# Shaping an antibody against an Ig-like domain

The target was an Ig-like domain-containing protein from jawed vertebrates: CSSLPYRSRLRQEDSPPRIVEHPSDLIVSKGEPATLNCKAEGRPAPTVEWYKDGERVETDRDNPRSHRMLLPSGSLFFLRIVHGRRSKPDDGSYVCVARNYLGEAVSHNASLEVASKYSFPPLLQVIGACGDH

The starting binder was an antibody Fv with these heavy and light variable domains: VH: QVQLVQSGAEVKKPGASVKVSCKASGYSFNKFLIHWVRQAPGQRLEWMGWIVPEYDIAKYSQKFQGRVTITRDTSASTAYMELSSLRSEDTAVYYCAGDYLSSSVGRAFAYWGQGTLVTVSS VL: DIQMTQSPSTLSASVGDRVTITCRASQSIDDDLAWYQQKPGKAPKLLIYDASSLASGVPSRFSGSGSGTEFTLTISSLQPDDFATYYCQQNLLVYATFGQGTKVEIK

Modelled complex:
């Protein structure tokens, strides 16, 4: 137990969130795994949430059956990229947001593009693998 | 060539636990989902859960949630399935299966272990 | 959960017959369906993935079709090696579910 400076020790370690690893743009094929990286620092350790096109991303923390898994680091792992009639595609613009009681930090945007499979794309058709543009 | 080799048969009493191992060879342990599937005598295949070895993420069938634990040892290229509070209905052959994550093969259980018979009797 | 129902449960056929097995999903699974062959005392063997793609080393007499909720496995000319139990399996996303199986027997 410290003497007179008890108050100075109680809150000195706490800090607002900071994003130390931002997500990068990805181009992935339907059905492949993918990871959008995000690491945040702060004290207390921040919670991380993801947003796609401004809407909160459902993960396995919300629904255990979700194909989107929030890793302990804060990164978003897609077990299998979804692009189909019944499910909204995973492509979009993503940010991670780290929060603790001292504030929040928002990452850079990262685009995730989902490419269609092609049987034998020509080299010029690599654009077609990303080709919903 | 990918192979999945499982531990040997086990005989257990009700209430005990069993832990079955599944050693992968042919490289790319982190490139698979490892699934566990059981089959009681004369019954259908029943999926129990899977693990993503790279991230140590396991998910379980709701039927087995709370009784099954799936783990891995990456340095040994081995996955494990532990089933607790065994009952006579748990008598079955337990398989591990590899689901290679490449889109060129699709999502399917392309590689299977030889199976491990677990017998639960009083 | 997505339930998978196979039809028929048992099928008697002769060598050379065309055999058709049907699998129905309780909700759409797009083309995320696999077919397996299993012989007594053996692990299942992958035949078809993505509803219609033939797995490596599988004879071309096997074919799969369908999407959404209804799927078919066809053996164009049954061979002695084809007497076995066949399972469909959905593998959409996180959880897998198997059909109850179809046993193909010698008539």
């Amino acid at each position: 137990c410290s003497s007179l400076p008890y108050r100075s020790r109680l809150r000195q370690e706490d800090s607002p969130p900071r994003i130390v690893e931002h997500p990068s743009d990805l181009i992935v094929s339907k059905g492949e795994p993918a990871t959008l990286n995000c690491k945040a620092e702060g004290r207390p350790a921040p919670t991380v949430e993801w947003y796609k096109d401004g809407e909160r991303v459902e993960t396995d923390r919300d629904n255990p059956r979700s194909h989107r898994m929030l890793l302990p680091s804060g990164s978003l792992f897609f077990l299998r990229i979804v692009h189909g009639r019944r499910s909204k595609p995973d492509d979009g613009s993503y940010v991670c947001v780290a929060r603790n009681y001292l504030g929040e930090a928002v990452s850079h945007n990262a685009s995730l593009e989902v490419a269609s499979k092609y049987s034998f794309p020509p080299l010029l058709q690599v654009i077609g693998a990303c080709g919903d543009h | 060539q990918v192979q999945l080799v499982q531990s040997g048969a086990e005989v257990k009493k009700p209430g005990a636990s069993v832990k079955v191992s599944c050693k992968a060879s042919g490289y790319s342990f982190n490139k698979f989902l490892i699934h566990w599937v059981r089959q009681a005598p004369g019954q259908r295949l029943e999926w129990m859960g899977w693990i993503v070895p790279e991230y140590d993420i396991a998910k379980y069938s709701q039927k087995f949630q709370g009784r099954v634990t799936i783990t891995r040892d990456t340095s040994a290229s081995t996955a494990y399935m532990e089933l607790s509070s065994l009952r006579s209905e748990d008598t079955a052959v337990y398989y591990c299966a590899g689901d290679y994550l490449s889109s060129s093969v699709g999502r399917a259980f392309a590689y299977w272990g030889q199976g491990t018979l677990v017998t639960v009797s009083s | 959960d997505i339930q998978m129902t196979q039809s028929p449960s048992t099928l008697s056929a002769s060598v050379g017959d065309r055999v058709t097995i049907t699998c129905r999903a309780s909700q759409s699974i797009d083309d995320d369906l696999a077919w397996y062959q299993q012989k007594p005392g053996k692990a299942p063997k992958l035949l078809i993935y993505d509803a219609s793609s033939l797995a490596s080393g599988v004879p071309s007499r096997f074919s799969g079709s369908g999407s959404g909720t209804e799927f078919t496995l066809t053996i164009s000319s049954l061979q002695p090696d084809d007497f076995a139990t066949y399972y469909c399996q959905q593998n959409l996303l996180v959880y897998a579910t198997f059909g109850q199986g179809t046993k193909v027997e010698i008539k």

The site centred on a hydrophobic patch of the target, formed by Met69, Leu71, Phe77 and Leu79 and covered mainly by heavy CDR2. Heavy CDR3 reached target Glu32, Pro33 and Arg80, while the light chain faced Arg65, His67 and Arg80. Residues are numbered sequentially along each chain, not by an antibody scheme. All structures and outcomes here are computed predictions, plausible but untested by experiment.

## The light chain and the target's arginines

The first variant, light D32E with light D50E, was expected to bind about as well as the starting design, which remained the lead. Lengthening light residue 32 moved its salt bridge from target Arg80 to Arg86, and light residue 50 lost only glancing contact with Arg80 and Lys117. Trading one arginine for another apparently gained nothing.

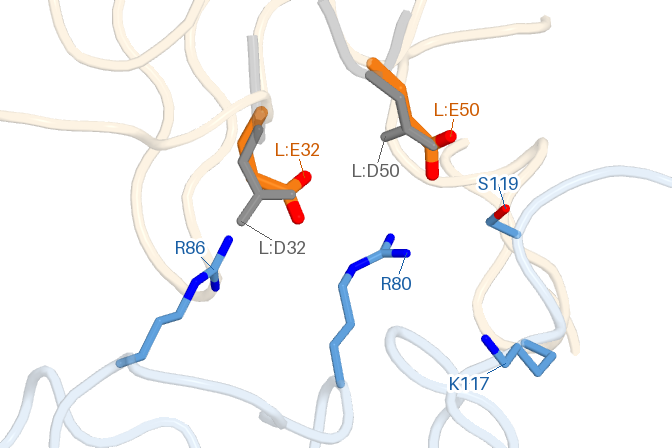
Light D32E and D50E near target Arg80, Arg86 and Lys117, with old side chains in gray, new ones in orange and target residues in blue. Only one of the repeated predictions is pictured each time, with dashes for its possible hydrogen bonds; the text goes by what most predictions agree on, which may be fewer bonds.

Light L92D with light Y95F was expected to be a stronger binder and became the current lead. Light Leu92 had only grazed target Arg80, whereas aspartate formed a salt bridge with Arg65, and light Asp32 gained one with Arg86. Light Phe95 lay against Arg65 as the tyrosine had. An added acid probably suited this basic surface, although neither mutation was tested alone.

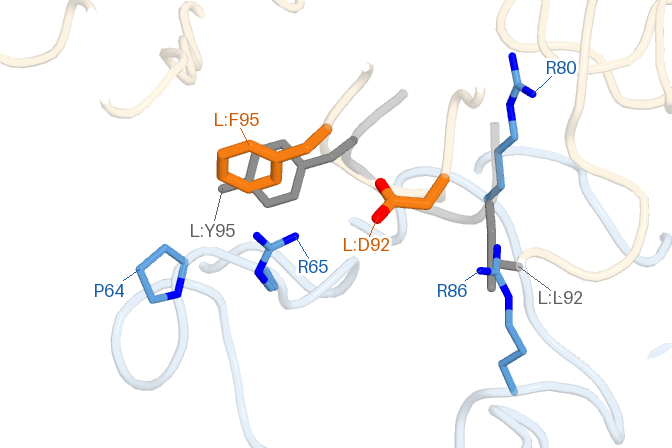
Light L92D and Y95F with target Pro64, Arg65, Arg80 and Arg86.

## Heavy CDR2 and the rim of the site

Combining heavy Y55H and heavy S103G left predicted binding essentially unchanged, and the lead was kept. Histidine still rested against target Leu71 and Phe77 but lacked the tyrosine's hydrogen bond to Thr35, while glycine gave up the serine's hydrogen bonds to Glu32. Those polar contacts therefore seemed dispensable.

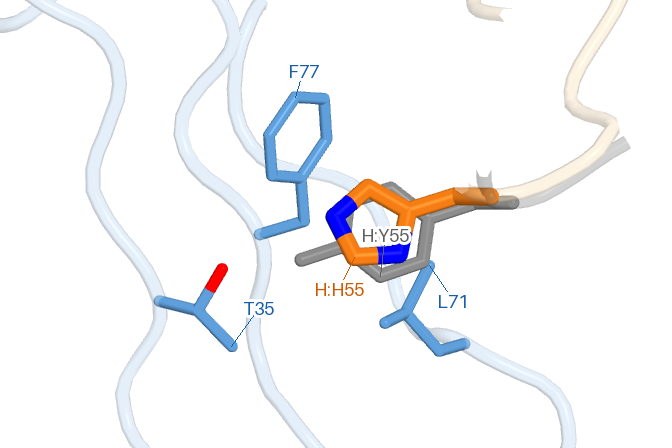
Heavy Y55H beside target Thr35, Leu71 and Phe77.

A much weaker binder was expected from heavy K59Y with heavy S104H. Tyrosine touched target Met69 and Leu79 but could not replace the lysine's salt bridge to Asp60. Heavy residue 104 only brushed Glu32 in either form. Heavy Ile57 also lost contact with Leu71, and heavy Ser103 its bonds to Glu32. The missing charge pair was a plausible cause, though not an isolated one.

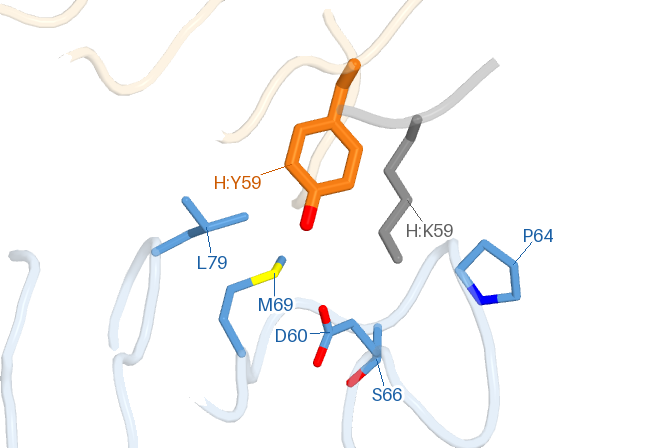
Heavy K59Y among target Asp60, Met69 and Leu79.

The variant carrying light I29T and light D32E was expected to be neither stronger nor weaker, and was set aside. Threonine lost a marginal contact with target Arg86, and glutamate switched the salt bridge from Arg86 to Arg80. Heavy Ser103 again let go of Glu32. Either acid seemed adequate at light position 32.

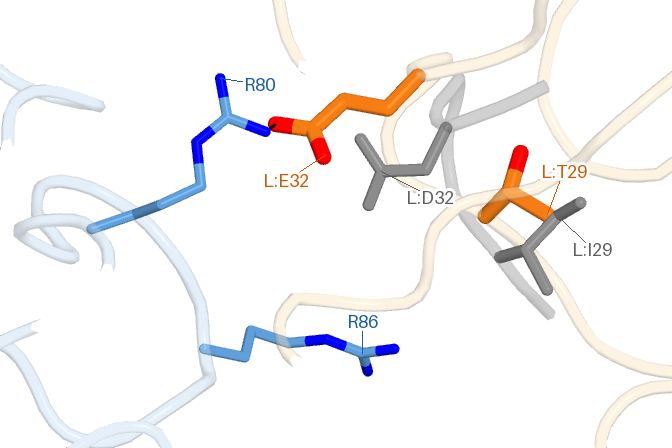
Light I29T and D32E near target Arg80 and Arg86.

## Heavy CDR3 and the loops around it

Heavy R107N together with light N91M was expected to bind more strongly, and both mutations joined the lead. Heavy Arg107 had pressed its positive charge close to target Arg80. Asparagine instead hydrogen-bonded to that residue, and heavy Leu101 and Gly106 gained backbone hydrogen bonds to it. Light Met91 just reached Leu79, where asparagine had made no lasting contact. Relief of charge repulsion was a likely explanation, evidently outweighing the loss of heavy Ser103's bonds to Glu32 and light Leu93's packing against His67, but the methionine may also have contributed.

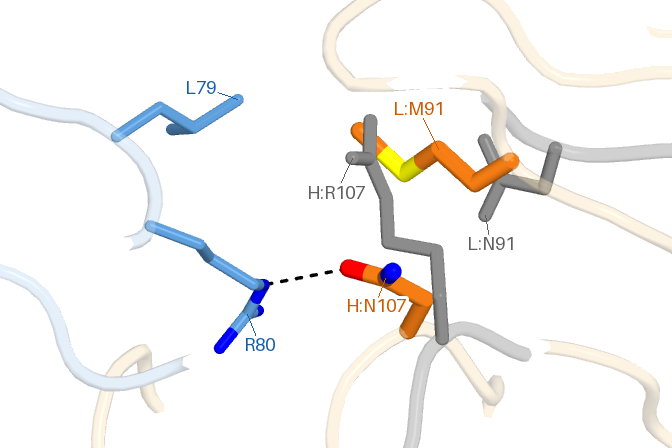
Heavy R107N and light N91M beside target Leu79 and Arg80.

With heavy L101F and heavy S102N, the antibody was expected to be a far weaker binder. Heavy Leu101 had fitted against target Pro33 and Phe77 while making a backbone hydrogen bond to Arg80, and phenylalanine kept only the Pro33 contact. Heavy residue 102 stayed peripheral. The larger, flatter ring may have fitted poorly where a branched side chain had sat.

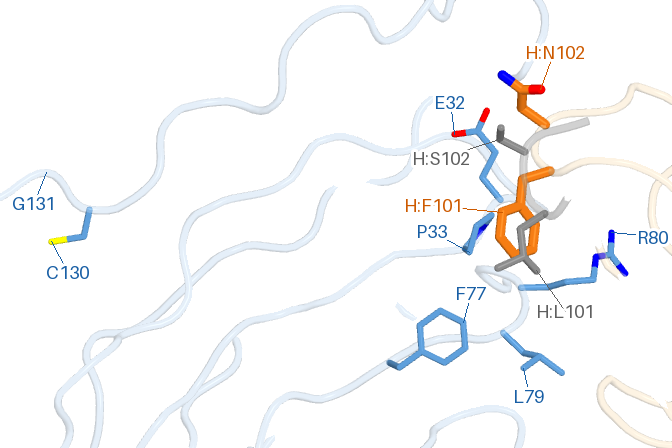
Heavy L101F and S102N with target Glu32, Pro33, Phe77 and Arg80.

Heavy S102Q plus light S28K was predicted to match the current lead and was not adopted. Glutamine made fuller contact with target Pro33 than serine had, and heavy Asn107 settled against Arg80, while light residue 28 merely skimmed Arg86 before and after. Extra contact at the rim brought no evident benefit.

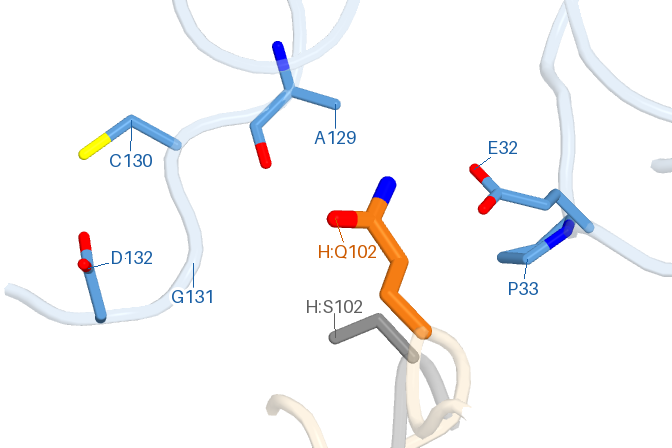
Heavy S102Q near target Glu32 and Pro33.

Pairing heavy Y55V with light I29F gave what was expected to be a much weaker binder. Valine retained target Phe77 but lost Leu71 and the hydrogen bond to Thr35. Light residue 29 lost its faint contact with Arg86, and light Asp92 lost a salt bridge it had by then formed with that arginine. Since histidine had been tolerated at heavy position 55, losing the ring probably mattered more than losing the hydrogen bond, though the bulky light Phe29 could also have hurt.

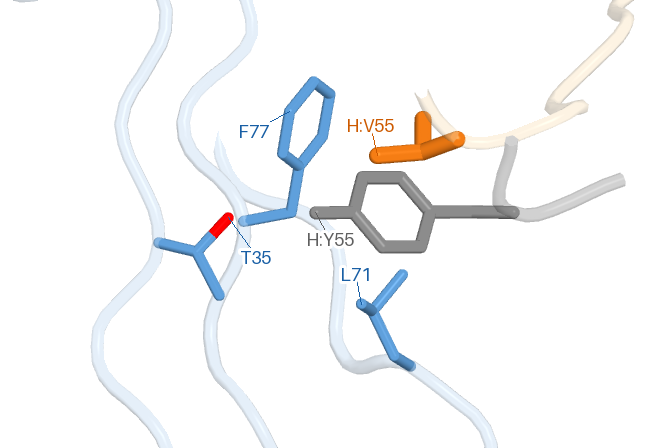
Heavy Y55V beside target Thr35, Leu71 and Phe77.

Next came heavy G106L and light F95N, a variant expected to bind far more weakly. Leucine touched target Gly31, but the hydrogen bonds from heavy residues 106 and 107 to Arg80 disappeared. Light Asn95 hardly reached Arg65, against which the phenyl ring had rested. Both a disturbed loop and lost aromatic packing could have contributed.

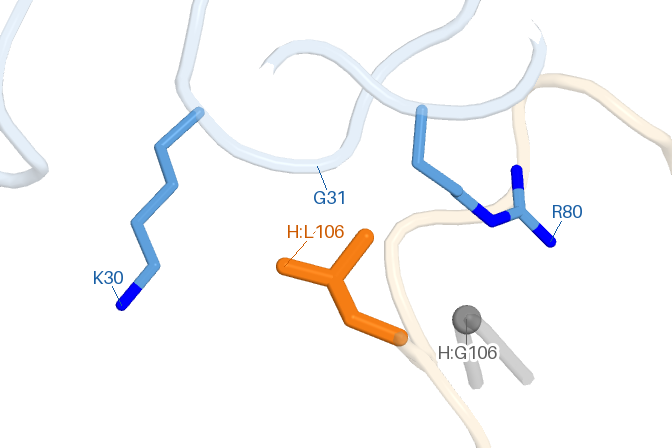
Heavy G106L with target Lys30, Gly31 and Arg80.

Heavy S102R with light L93D was expected to be a weaker binder. Arginine leaned on target Pro33, much as glutamine had. Light residue 93 kept loose contact with His67 and Leu79, exchanging Val82, Arg86 and Ser87 for His83, and formed no salt bridge. These small contact changes did not clearly explain the decline.

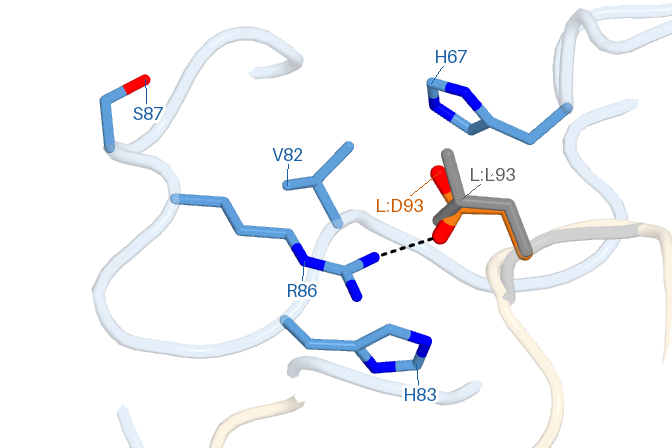
Light L93D among target His67, Val82, His83 and Arg86.

## The hydrophobic patch and its borders

A stronger binder was expected from heavy I57L with heavy D99G, and this variant became the current lead. Leucine kept target Met69 and Phe77 but gave up Leu71, while heavy residue 99 had no stable target contact in either form. Heavy Ser102 gained a hydrogen bond to Glu32 and packing against Pro33, light Val94 reached Met69, and heavy Gly106 lost its bond to Arg80. The scattered changes suggested that the loops had resettled, with no way to credit either mutation alone.

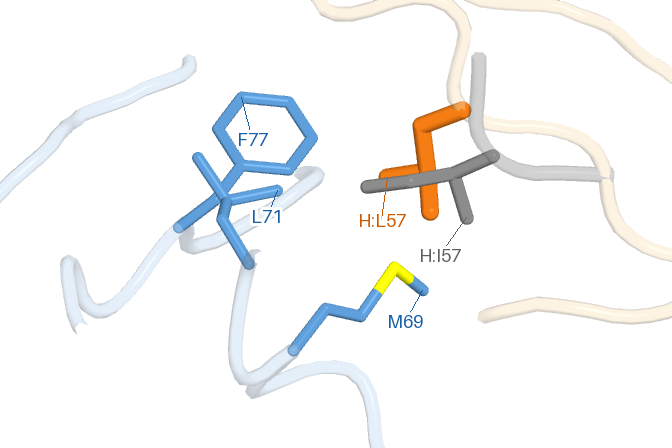
Heavy I57L beside target Met69, Leu71 and Phe77.

Light V94P and light F95D together were predicted to weaken binding greatly. Proline lay against target Arg65 in place of the valine's contacts with His67 and Met69. Aspartate formed a salt bridge with Arg65 but sacrificed the ring's packing against Pro64 and Arg65, and the antibody shifted on the target. A new charge pair apparently could not make up for the lost fit.

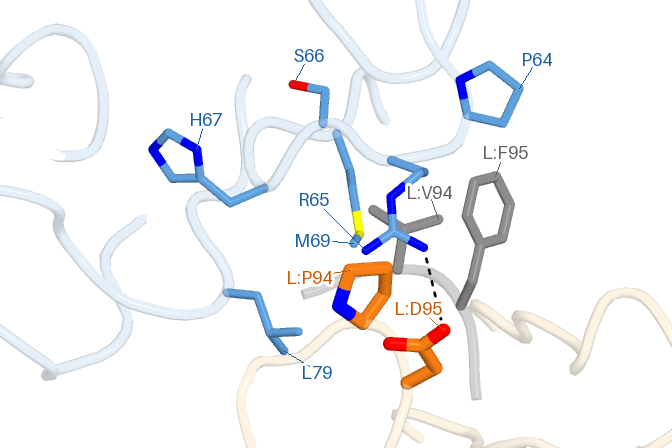
Light V94P and F95D with target Pro64, Arg65, His67 and Met69.

The variant with heavy W50G and heavy S102T was expected to be a far weaker binder. Removing the tryptophan ring abolished its contacts with target Met69 and Leu79. Threonine lost the serine's hydrogen bond to Glu32 and only grazed Pro33. Heavy Lys59 also stopped packing against Asp60, as did heavy Leu101 against Phe77. A gap over the hydrophobic patch was the likeliest cause, though not separately tested.

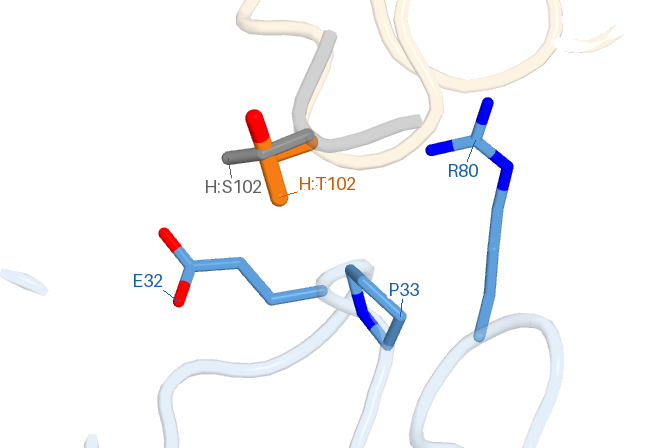
Heavy S102T near target Glu32, Pro33 and Arg80.

For heavy Y55F with heavy L57A, the expectation was a weaker binder. Phenylalanine held target Leu71 and Phe77 without bonding to Thr35, and alanine kept Met69 but fell short of Phe77. Light Val94 lost Met69, and light Phe95 lost Pro64. Given the earlier tolerance of histidine, the shortened heavy residue 57 was the more likely cause.

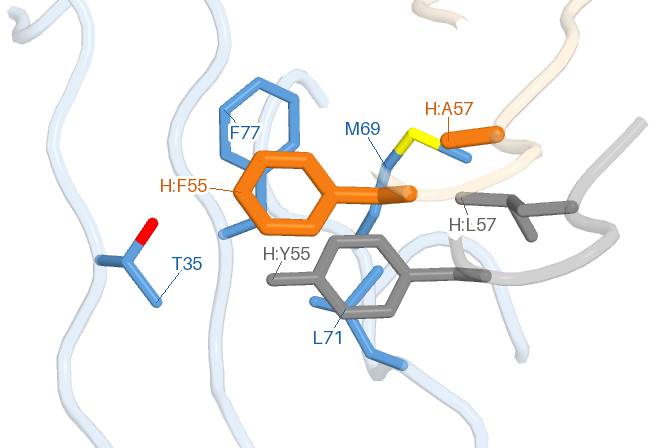
Heavy Y55F and L57A with target Thr35, Met69, Leu71 and Phe77.

Heavy G106N plus light I29G was expected to bind less strongly than the current lead. Asparagine lost the glycine's slight contact with target Arg80, while light Gly29 came just within reach of Arg86. Light Val94 gained Arg65 and Leu79 as light Phe95 lost Pro64. The contacts offered no clear explanation, although adding or removing glycine can alter a loop's shape.

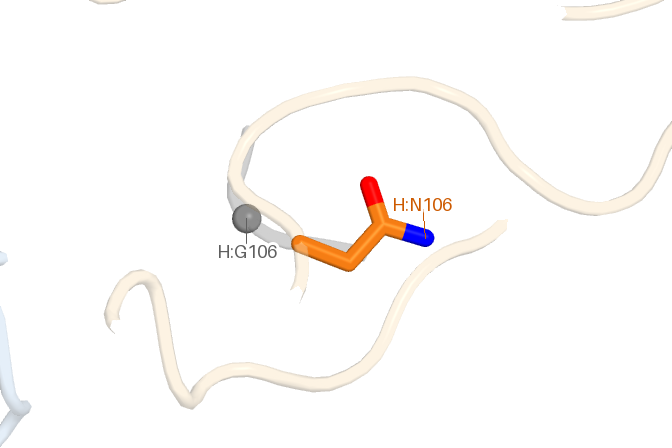
Heavy G106N, with no target residue near enough to be shown.

## What the target asks of a binder

The best design carried heavy I57L, D99G and R107N with light N91M, L92D and Y95F. It was expected to be a much stronger binder than the starting antibody, and its interface was predicted with confidence.

Its sequences were: VH: QVQLVQSGAEVKKPGASVKVSCKASGYSFNKFLIHWVRQAPGQRLEWMGWIVPEYDLAKYSQKFQGRVTITRDTSASTAYMELSSLRSEDTAVYYCAGGYLSSSVGNAFAYWGQGTLVTVSS VL: DIQMTQSPSTLSASVGDRVTITCRASQSIDDDLAWYQQKPGKAPKLLIYDASSLASGVPSRFSGSGSGTEFTLTISSLQPDDFATYYCQQMDLVFATFGQGTKVEIK

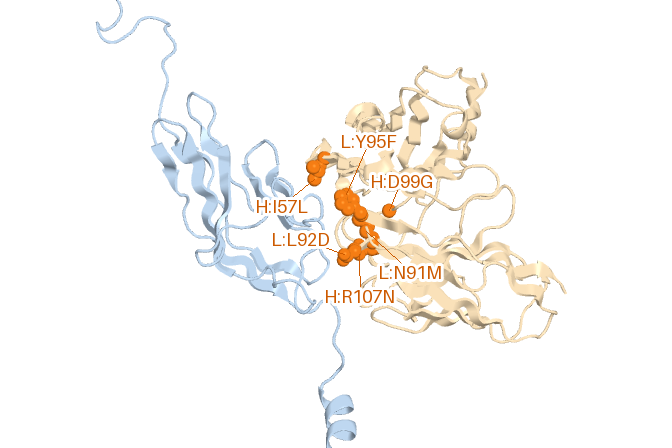
The final complex, with the target in pale blue, the binder in pale orange and the mutated side chains as orange spheres.

The predictions favored substantial hydrophobic cover for target Met69, Leu71, Phe77 and Leu79: tryptophan at heavy position 50, a ring at heavy 55, and leucines at heavy 57 and 101. Beside that core, they favored heavy Lys59 opposite target Asp60, light Val94 against His67 and Met69, and an aromatic light residue 95 against Pro64 and Arg65.

Near the target's arginines, the preferred designs had a neutral hydrogen-bonding residue at heavy position 107, glycine at heavy 106 and an acid at light 92. Light position 32 accepted either acid, and the hydrogen bonds to target Thr35 and Glu32 appeared optional.

Because mutations came in pairs, these preferences remained inferences. The predictions argued against shrinking the core side chains, enlarging heavy residues 101 or 106, placing a positive charge beside target Arg80, or swapping the hydrophobic light residues 93 and 95 for acids simply because the nearby surface was basic.